# Nanobody design against a PadR family regulator

The target was a DNA-binding transcriptional regulator of the PadR family from Halobacteria.

Target sequence: MTKFLQSGRRRDLCVLLADAGELSGQQLKTRLEAHYDEHLDPKSFYGTLDALVDSGFLDVRTEGLADRYSLTDGGRRRLDEHVAWVHEHVDAE

Starting nanobody (numbered sequentially, not by an antibody scheme): QLQLVESGGGLVQAGGSMRLSCAASRNFDIYAMGWHRQAPGKQRELVAKIRFTTPTYADSVKGRFTISRDNTKNTVYLQMNSLKVEDTAVYYCAARTLSGGPAYWGQGTQVTVSS

Predicted starting complex, target first:
């Protein structure tokens, strides 16, 4: 898996959370797999979530055996910056 | 289908130690595994869970309890040290796939901590 794809996965996870607000890891995995139309290895996928939490982009809340994730203020700002950059370089009309 | 069988509960004096075991009917590499407990008159609460090698603990048990797994025996353990009367409860083993799906529960094992 290339570094660009791993970075894309991080961005796409933030998009899913911006849309939904809060999702479990299982819900995130299911939605991201549907978006890519491919299976994601659970260890790699949860490793990506852990890295986003450790970097301050996501918050995590315990819900029984599941964890639920949401964007931090920092994660929201980073995503908004990326969206603005996309609009600057791609016609959104 | 995953079956879970707990063992190791019983009576122990406050300050003592006890280890619970949860044997799974098959490999559980892709499951979050954990222990919940329910004291009389209380709601069932998460005690500890483990995802691959990453544990998470309830605040009330941090530093006293340790969850671990032995993949060669398809078994999850809860080592309970410095036990308190407040730890008295039925302890349930639980599992849920990391990819979404139903949760599986054991029958529970009683832990009683006497003063």
């Amino acid at each position: 898996m290339t570094k660009f794809l791993q970075s894309g996965r991080r961005r796409d996870l933030c998009v899913l959370l911006a849309d939904a607000g809060e999702l479990s890891g299982q819900q995130l995995k299911t939605r991201l797999e549907a978006h890519y139309d491919e299976h994601l290895d659970p260890k790699s996928f949860y490793g990506t979530l852990d890295a986003l939490v450790d970097s301050g982009f996501l918050d995590v809340r315990t819900e029984g055996l599941a964890d639920r994730y949401s964007l931090t203020d920092g994660g929201r700002r980073r995503l908004d910056e990326h969206v603005a950059w996309v609009h600057e370089h791609v016609d959104a009309e | 289908q995953l079956q879970l069988v707990e063992s190791g509960g019983g009576l122990v004096q406050a300050g003592g130690s006890m280890r619970l075991s949860c044997a799974a009917s098959r490999n559980f590499d892709i499951y979050a595994m954990g222990w919940h407990r329910q004291a009389p008159g209380k709601q069932r609460e998460l005690v500890a869970k483990i995802r691959f090698t990453t544990p998470t603990y309830a605040d009330s048990v941090k530093g006293r309890f340790t969850i671990s797994r032995d993949n060669t025996k398809n078994t999850v353990y809860l080592q309970m040290n410095s036990l308190k009367v407040e730890d008295t409860a039925v302890y349930y083993c639980a599992a849920r796939t990391l990819s979404g799906g139903p949760a599986y529960w054991g029958q529970g094992t009683q832990v009683t901590v006497s003063s």

All structures and binding changes described here were predicted computationally, and none was measured.

## 1. K49S

After K49S, the binder showed a predicted loss in affinity relative to its parent, the starting design. Neither version could be placed reliably on the target, so no contact explained the cost of shortening this CDR2 lysine and removing its charge. Lys49 was kept.

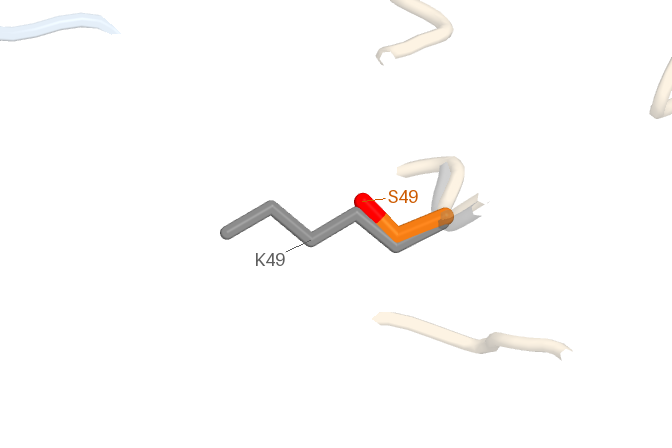
K49S with the old binder overlaid on the new pose, the old side chain in gray and the new in orange; target residues, blue in close-ups, are too distant to appear. Dashes in these pictures mark polar contacts in a single prediction; the description keeps to bonds found in a majority of the models.

## 2. A32T/T56Y

Next to the parent, the A32T/T56Y variant was predicted to bind better. A defined pose emerged, with Thr32 in CDR1 resting against the target's loop residue Leu65 and Tyr56 in CDR2 against its strand residue Thr62. Both larger side chains plausibly added packing surface, though their shares could not be separated. This variant became the parent.

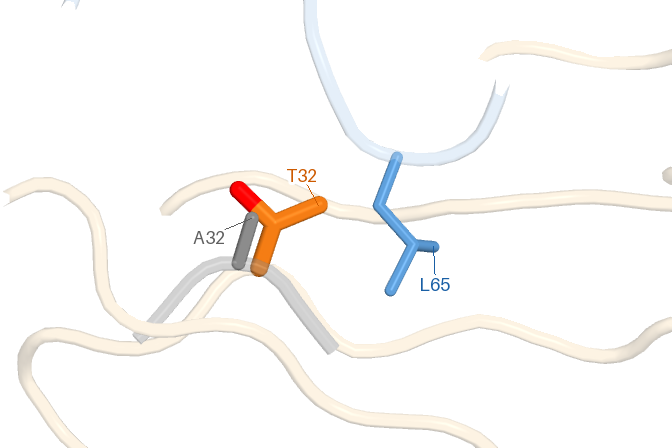
A32T beside target Leu65.

## 3. R96L

The computed effect of R96L on binding was favorable. In CDR3, Arg96 had lain against target Leu65, whereas leucine reached both Leu65 and Ala66. A nonpolar side chain probably suited this patch better than a charged one. The binder also gained hydrogen bonds from Lys49 to the backbone of target Leu65 and from Ser99 to target Lys29. R96L was carried forward.

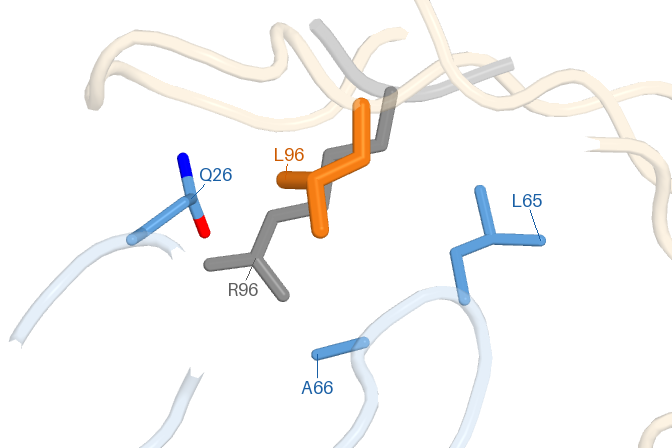
R96L with target Gln26, Leu65 and Ala66.

## 4. M33L/G34F/R51Y

When M33L/G34F/R51Y was introduced, the predicted verdict for binding was severe impairment. The parent's Arg51, in CDR2, had packed against target Tyr46 and formed a salt bridge with target Asp50, while Met33 and Gly34 in CDR1 only grazed target Leu65. The variant had no dependable pose and was dropped. Losing the charge pair or adding bulk in place of glycine could each have contributed.

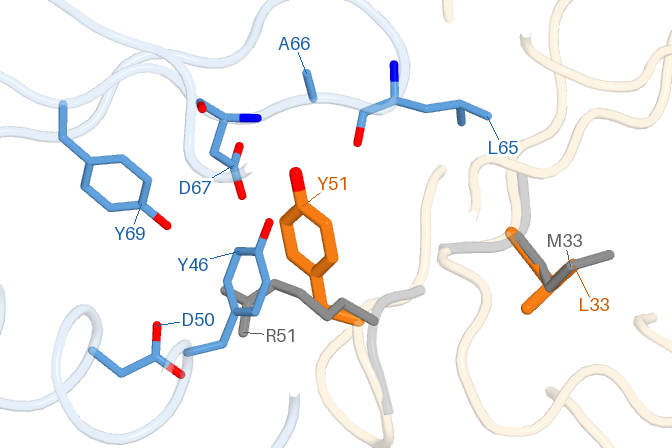
R51Y and M33L overlaid on the parent's pose, near target Tyr46, Asp50 and Leu65.

## 5. Y56E/A95T

Versus the parent, Y56E/A95T was modelled as a much weaker binder. Binder Tyr56 had leaned on target Thr62, and Ala95 in CDR3 had just brushed target Leu65, but the variant could not be positioned with confidence. A new negative charge at 56 or a branched side chain at 95 may have been responsible. Neither mutation was kept.

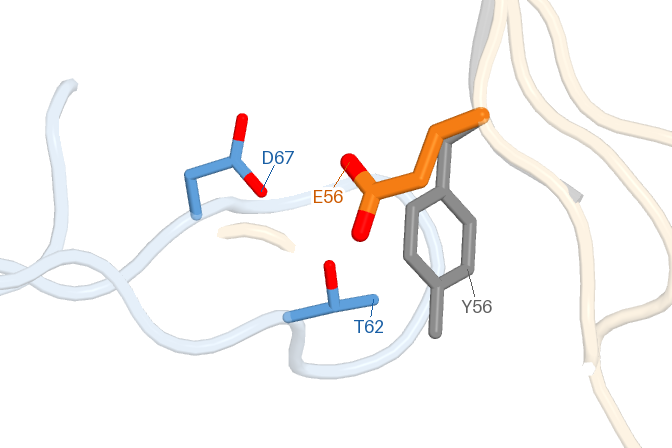
Y56E overlaid on the parent's pose, with target Thr62 and Asp67.

## 6. T54K

Under T54K, interaction with the target was predicted to be favored. Thr54 in CDR2 had made no lasting contact, but lysine formed a salt bridge with Asp50 on a target helix. Its length and charge probably let it share this acidic partner with binder Arg51. Binder Ala94 also came to rest against target Leu65, and the variant became the parent.

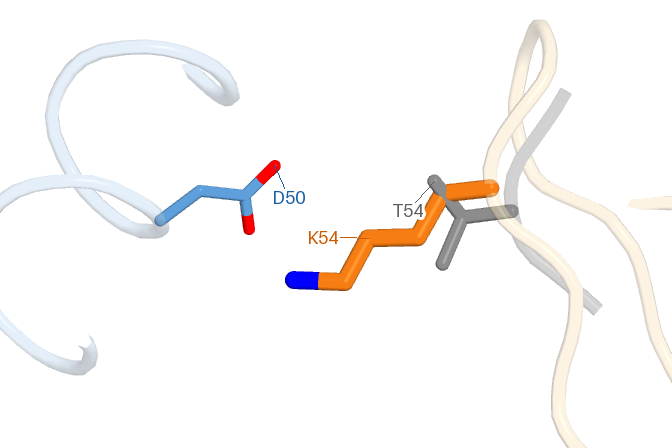
T54K beside target Asp50.

## 7. F52D

After F52D, the binder showed a large loss in computed affinity. The ring of Phe52 in CDR2 had sat against the target's helical residues Pro42 and Lys43, and with aspartate no reliable pose remained. A small, charged carboxylate was probably a poor match for the proline ring and the lysine's hydrocarbon stem. Phe52 was retained.

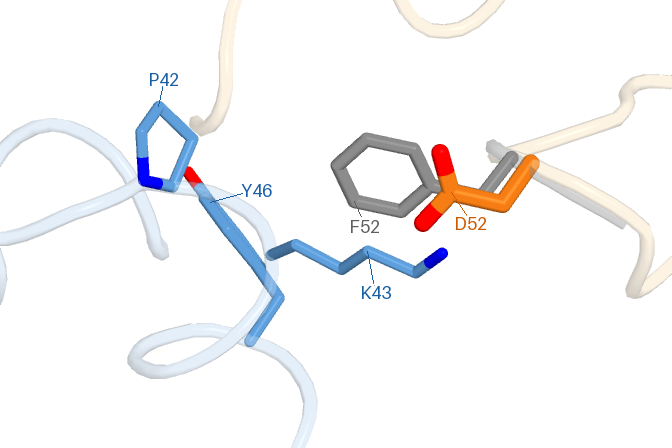
F52D overlaid on the parent's pose, with target Pro42, Lys43 and Tyr46.

## 8. T32N/R51L

Next to the parent, T32N/R51L was predicted to bind far worse. Binder Thr32 had contacted target Leu65, and binder Arg51 had engaged target Tyr46 and Asp50; the variant's placement was uncertain. Asparagine is more polar than threonine, and leucine cannot form a salt bridge, so either could have done the damage. Both were discarded.

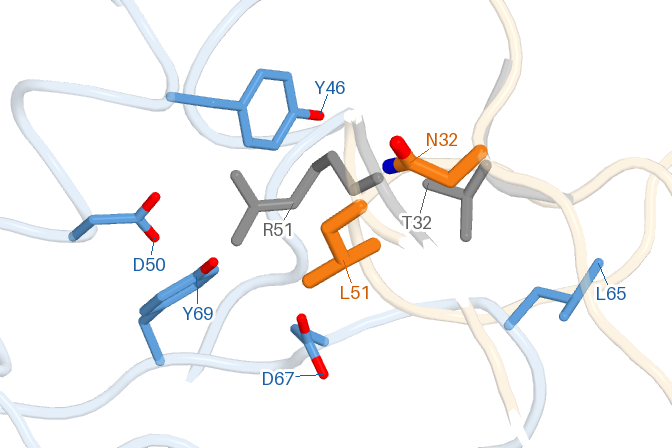
R51L and T32N overlaid on the parent's pose, near target Tyr46, Asp50 and Leu65.

## 9. F52L/Y56R/L96Y

The modelled effect of F52L/Y56R/L96Y on binding was strongly detrimental. All three binder positions had supplied packing: Phe52 on target Pro42 and Lys43, Tyr56 on target Thr62, and Leu96 on target Leu65 and Ala66. With these surfaces reshaped together, no convincing pose was found and no single mutation could be blamed. The parent stood.

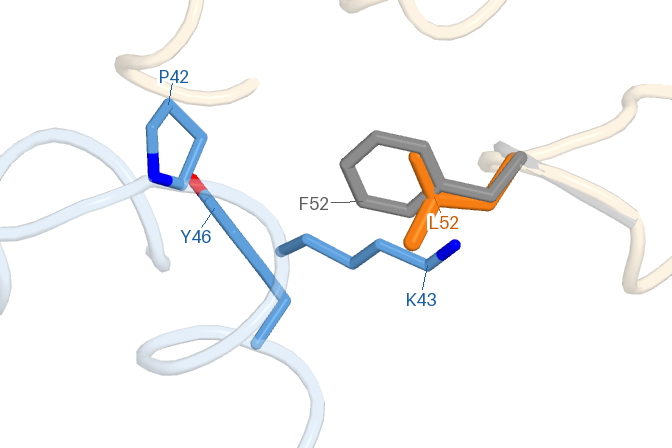
F52L overlaid on the parent's pose, with target Pro42, Lys43 and Tyr46.

## 10. K49Y

With K49Y introduced, the prediction was a major impairment of binding. Binder Lys49 had hydrogen-bonded to the backbone of target Gly64, Leu65 and Ala66, packed against Leu65 and formed a salt bridge with target Asp67. Tyrosine instead lay against target Thr62 and Leu65 and hydrogen-bonded to Asp67, which gained a salt bridge from binder Arg51. These contacts apparently could not replace a charged amine held among backbone carbonyls, and Lys49 stayed.

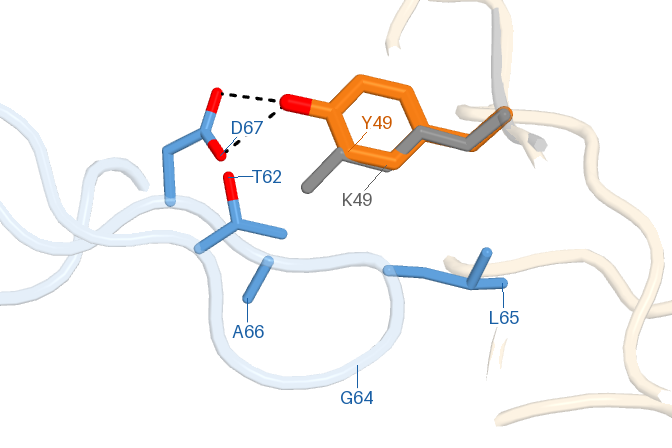
K49Y with target Thr62, Gly64, Leu65, Ala66 and Asp67.

## 11. G34N

Versus the parent, G34N was expected to be by far the weaker binder. Binder Gly34 had made only glancing contact with target Leu65, yet asparagine left the complex without a well-defined pose. So faint a contact explained little, although there may have been no room for a side chain of this size. Glycine was kept.

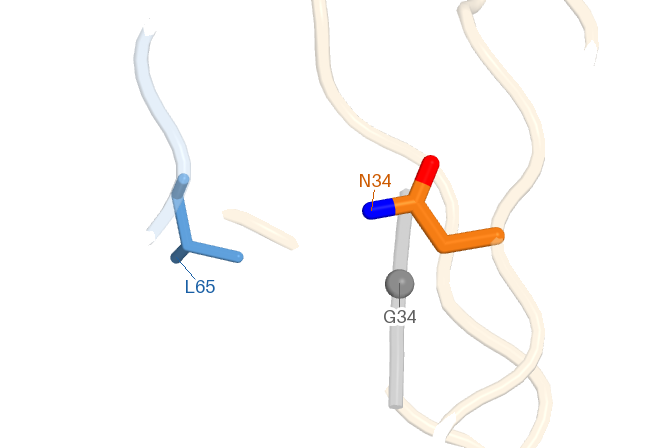
G34N beside target Leu65.

## 12. T32S/G101L

Under T32S/G101L, the computed interaction was heavily disfavored. The parent's Thr32 had rested on target Leu65 and its Gly101, in CDR3, had skimmed target Gln26, whereas the variant could not be placed reliably. The cause may have been the missing threonine methyl group or a bulkier, less flexible CDR3. The variant was set aside.

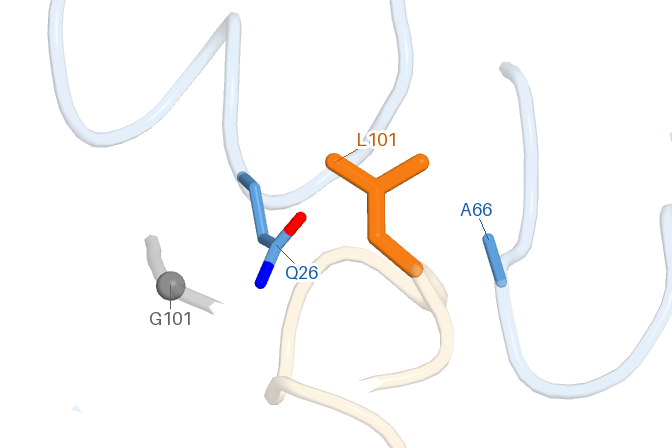
G101L overlaid on the parent's pose, with target Gln26 and Ala66.

## 13. K49I

After K49I, the binder showed a steep drop in predicted affinity. Isoleucine's side chain could supply neither the lysine's hydrogen bonds to the target's Gly64–Ala66 backbone nor its salt bridge to target Asp67, and the pose became uncertain. Together with the serine and tyrosine results, this suggested that the position needed lysine's reach and charge. The parent was unchanged.

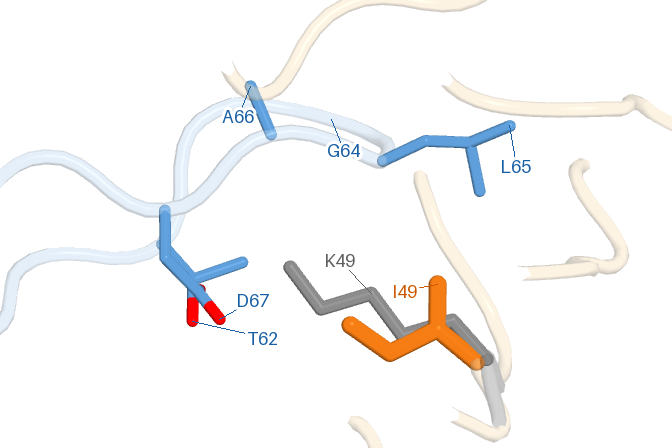
K49I overlaid on the parent's pose, with target Thr62 and Gly64 through Asp67.

## 14. G101D

Next to the parent, the G101D variant bound much worse in the prediction. Binder Gly101 had lightly touched target Gln26, and aspartate found no steady partner. Elsewhere, the binder lost the Lys54 salt bridge to target Asp50, the Ala94 packing on target Leu65 and the Leu98 backbone hydrogen bond to target Tyr46. These scattered losses suggested that glycine helped CDR3 seat the binder, and it was retained.

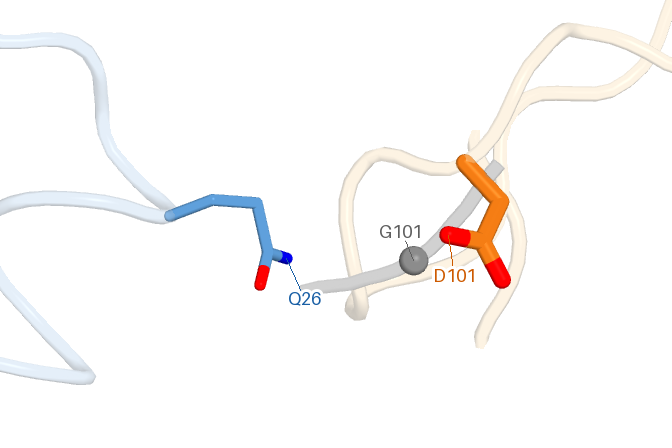
G101D beside target Gln26.

## 15. M33V/R51L/K54Y

The predicted effect of M33V/R51L/K54Y on binding was highly detrimental. Binder Val33 grazed target Leu65 as methionine had, but the salt bridges from binder positions 51 and 54 to target Asp50 disappeared. The new Leu51 scarcely reached target Tyr46, and Tyr54 held no stable contact. The binder also lost Ala94's packing on target Leu65 and Leu98's backbone hydrogen bond to target Tyr46. Removing the positive charges was a likely cause, though not an isolated one. The variant was dropped.

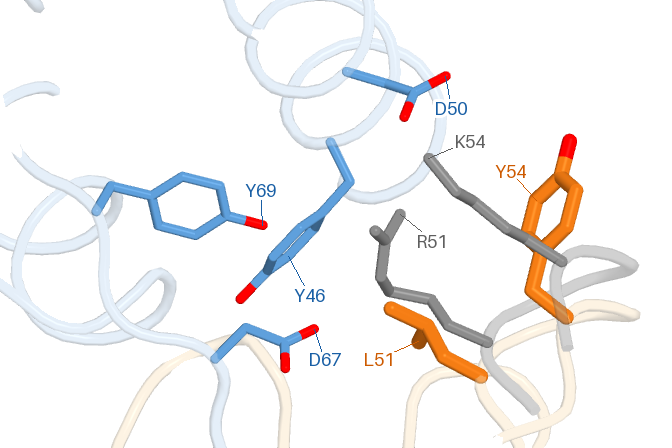
R51L and K54Y with target Tyr46, Asp50, Asp67 and Tyr69.

## 16. L96I

When L96I was introduced, the computed verdict for binding was impairment. Isoleucine still met target Leu65 and Ala66, as leucine had, but binder Ala94 no longer packed against Leu65. Branching closer to the backbone may have altered the fit around this target loop. Leu96 was kept.

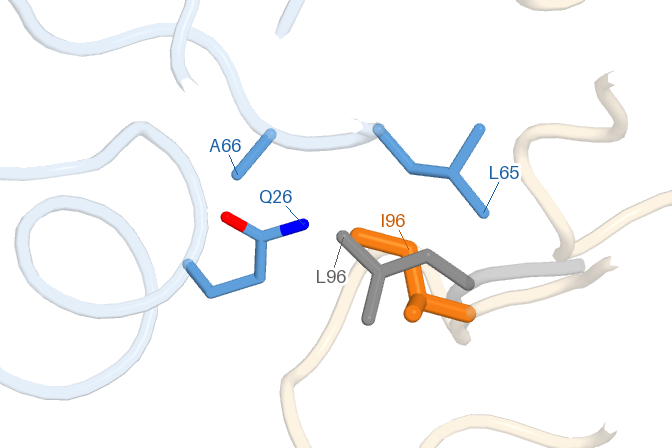
L96I with target Gln26, Leu65 and Ala66.

## 17. Y56T/L98D/S99T

Versus the parent, Y56T/L98D/S99T was predicted to be the stronger binder. In CDR3, Leu98 had packed against target Pro42 and Tyr46. Asp98 kept the Pro42 contact and the backbone hydrogen bond to Tyr46, and added packing and a salt bridge with target Lys29. Binder Thr99 lay against Lys29, to which serine had hydrogen-bonded, while the restored Thr56 only brushed target Thr62, where tyrosine had packed.

The binder also gained packing from Ile30 on target Pro42 and from Phe52 on target Tyr46, and lost Thr97's backbone hydrogen bond to target Gln26. The new charge pair plausibly helped, but none of the three mutations was tested alone. All were carried forward.

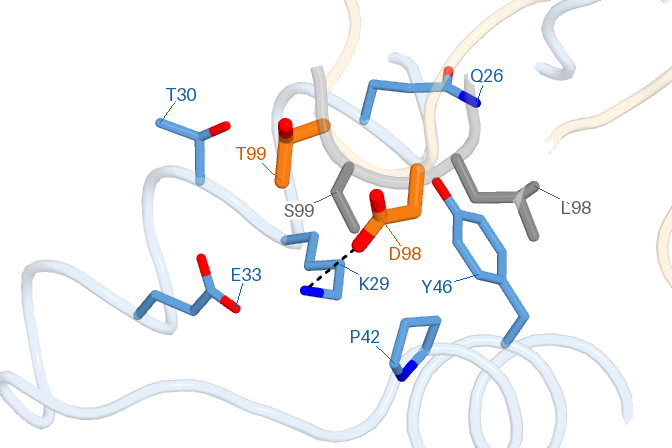
L98D and S99T with target residues including Gln26, Lys29, Pro42 and Tyr46.

## What the predictions favored

Variant 17 was the best design overall, with far better predicted binding than the start and a confidently modelled interface. Its net mutations were A32T/T54K/R96L/L98D/S99T.

Final sequence: QLQLVESGGGLVQAGGSMRLSCAASRNFDIYTMGWHRQAPGKQRELVAKIRFTKPTYADSVKGRFTISRDNTKNTVYLQMNSLKVEDTAVYYCAALTDTGGPAYWGQGTQVTVSS

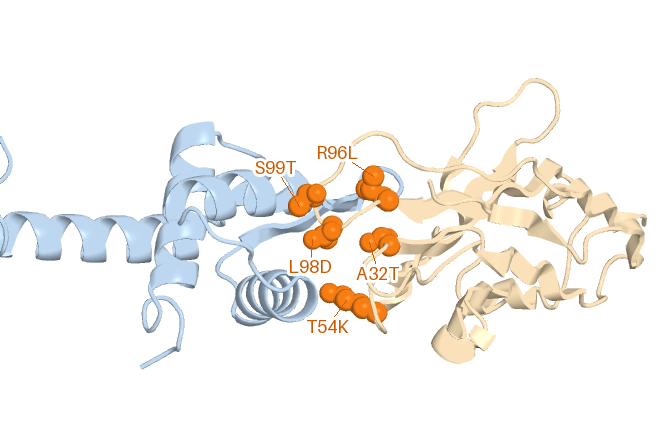
The final complex, with the target in pale blue, the binder in pale orange and side chains that differ from the start as orange spheres.

At the target's Gly64–Asp67 segment, the predictions favored a binder lysine at 49 to engage the backbone and Asp67. Target Leu65 was best surrounded by binder Thr32, Leu96 and framework His36, with framework Leu46 against target Gly64.

Along the target's helices, they favored an aromatic ring at binder position 52 over target Pro42, Lys43 and Tyr46, with binder Ile30 also on Pro42. Charges were best matched locally: long, positive side chains at binder positions 51 and 54 for target Asp50 and, on the evidence of one combined variant, an acid at 98 beside Thr99 for target Lys29. Tyrosine at 56 was dispensable in that combination.

The predictions argued against replacing binder Lys49, putting an acid at 52, removing the positive charges facing target Asp50, or enlarging binder Gly34 and Gly101, despite their faint contacts. Even the conservative exchange of leucine for isoleucine at 96 lowered predicted binding.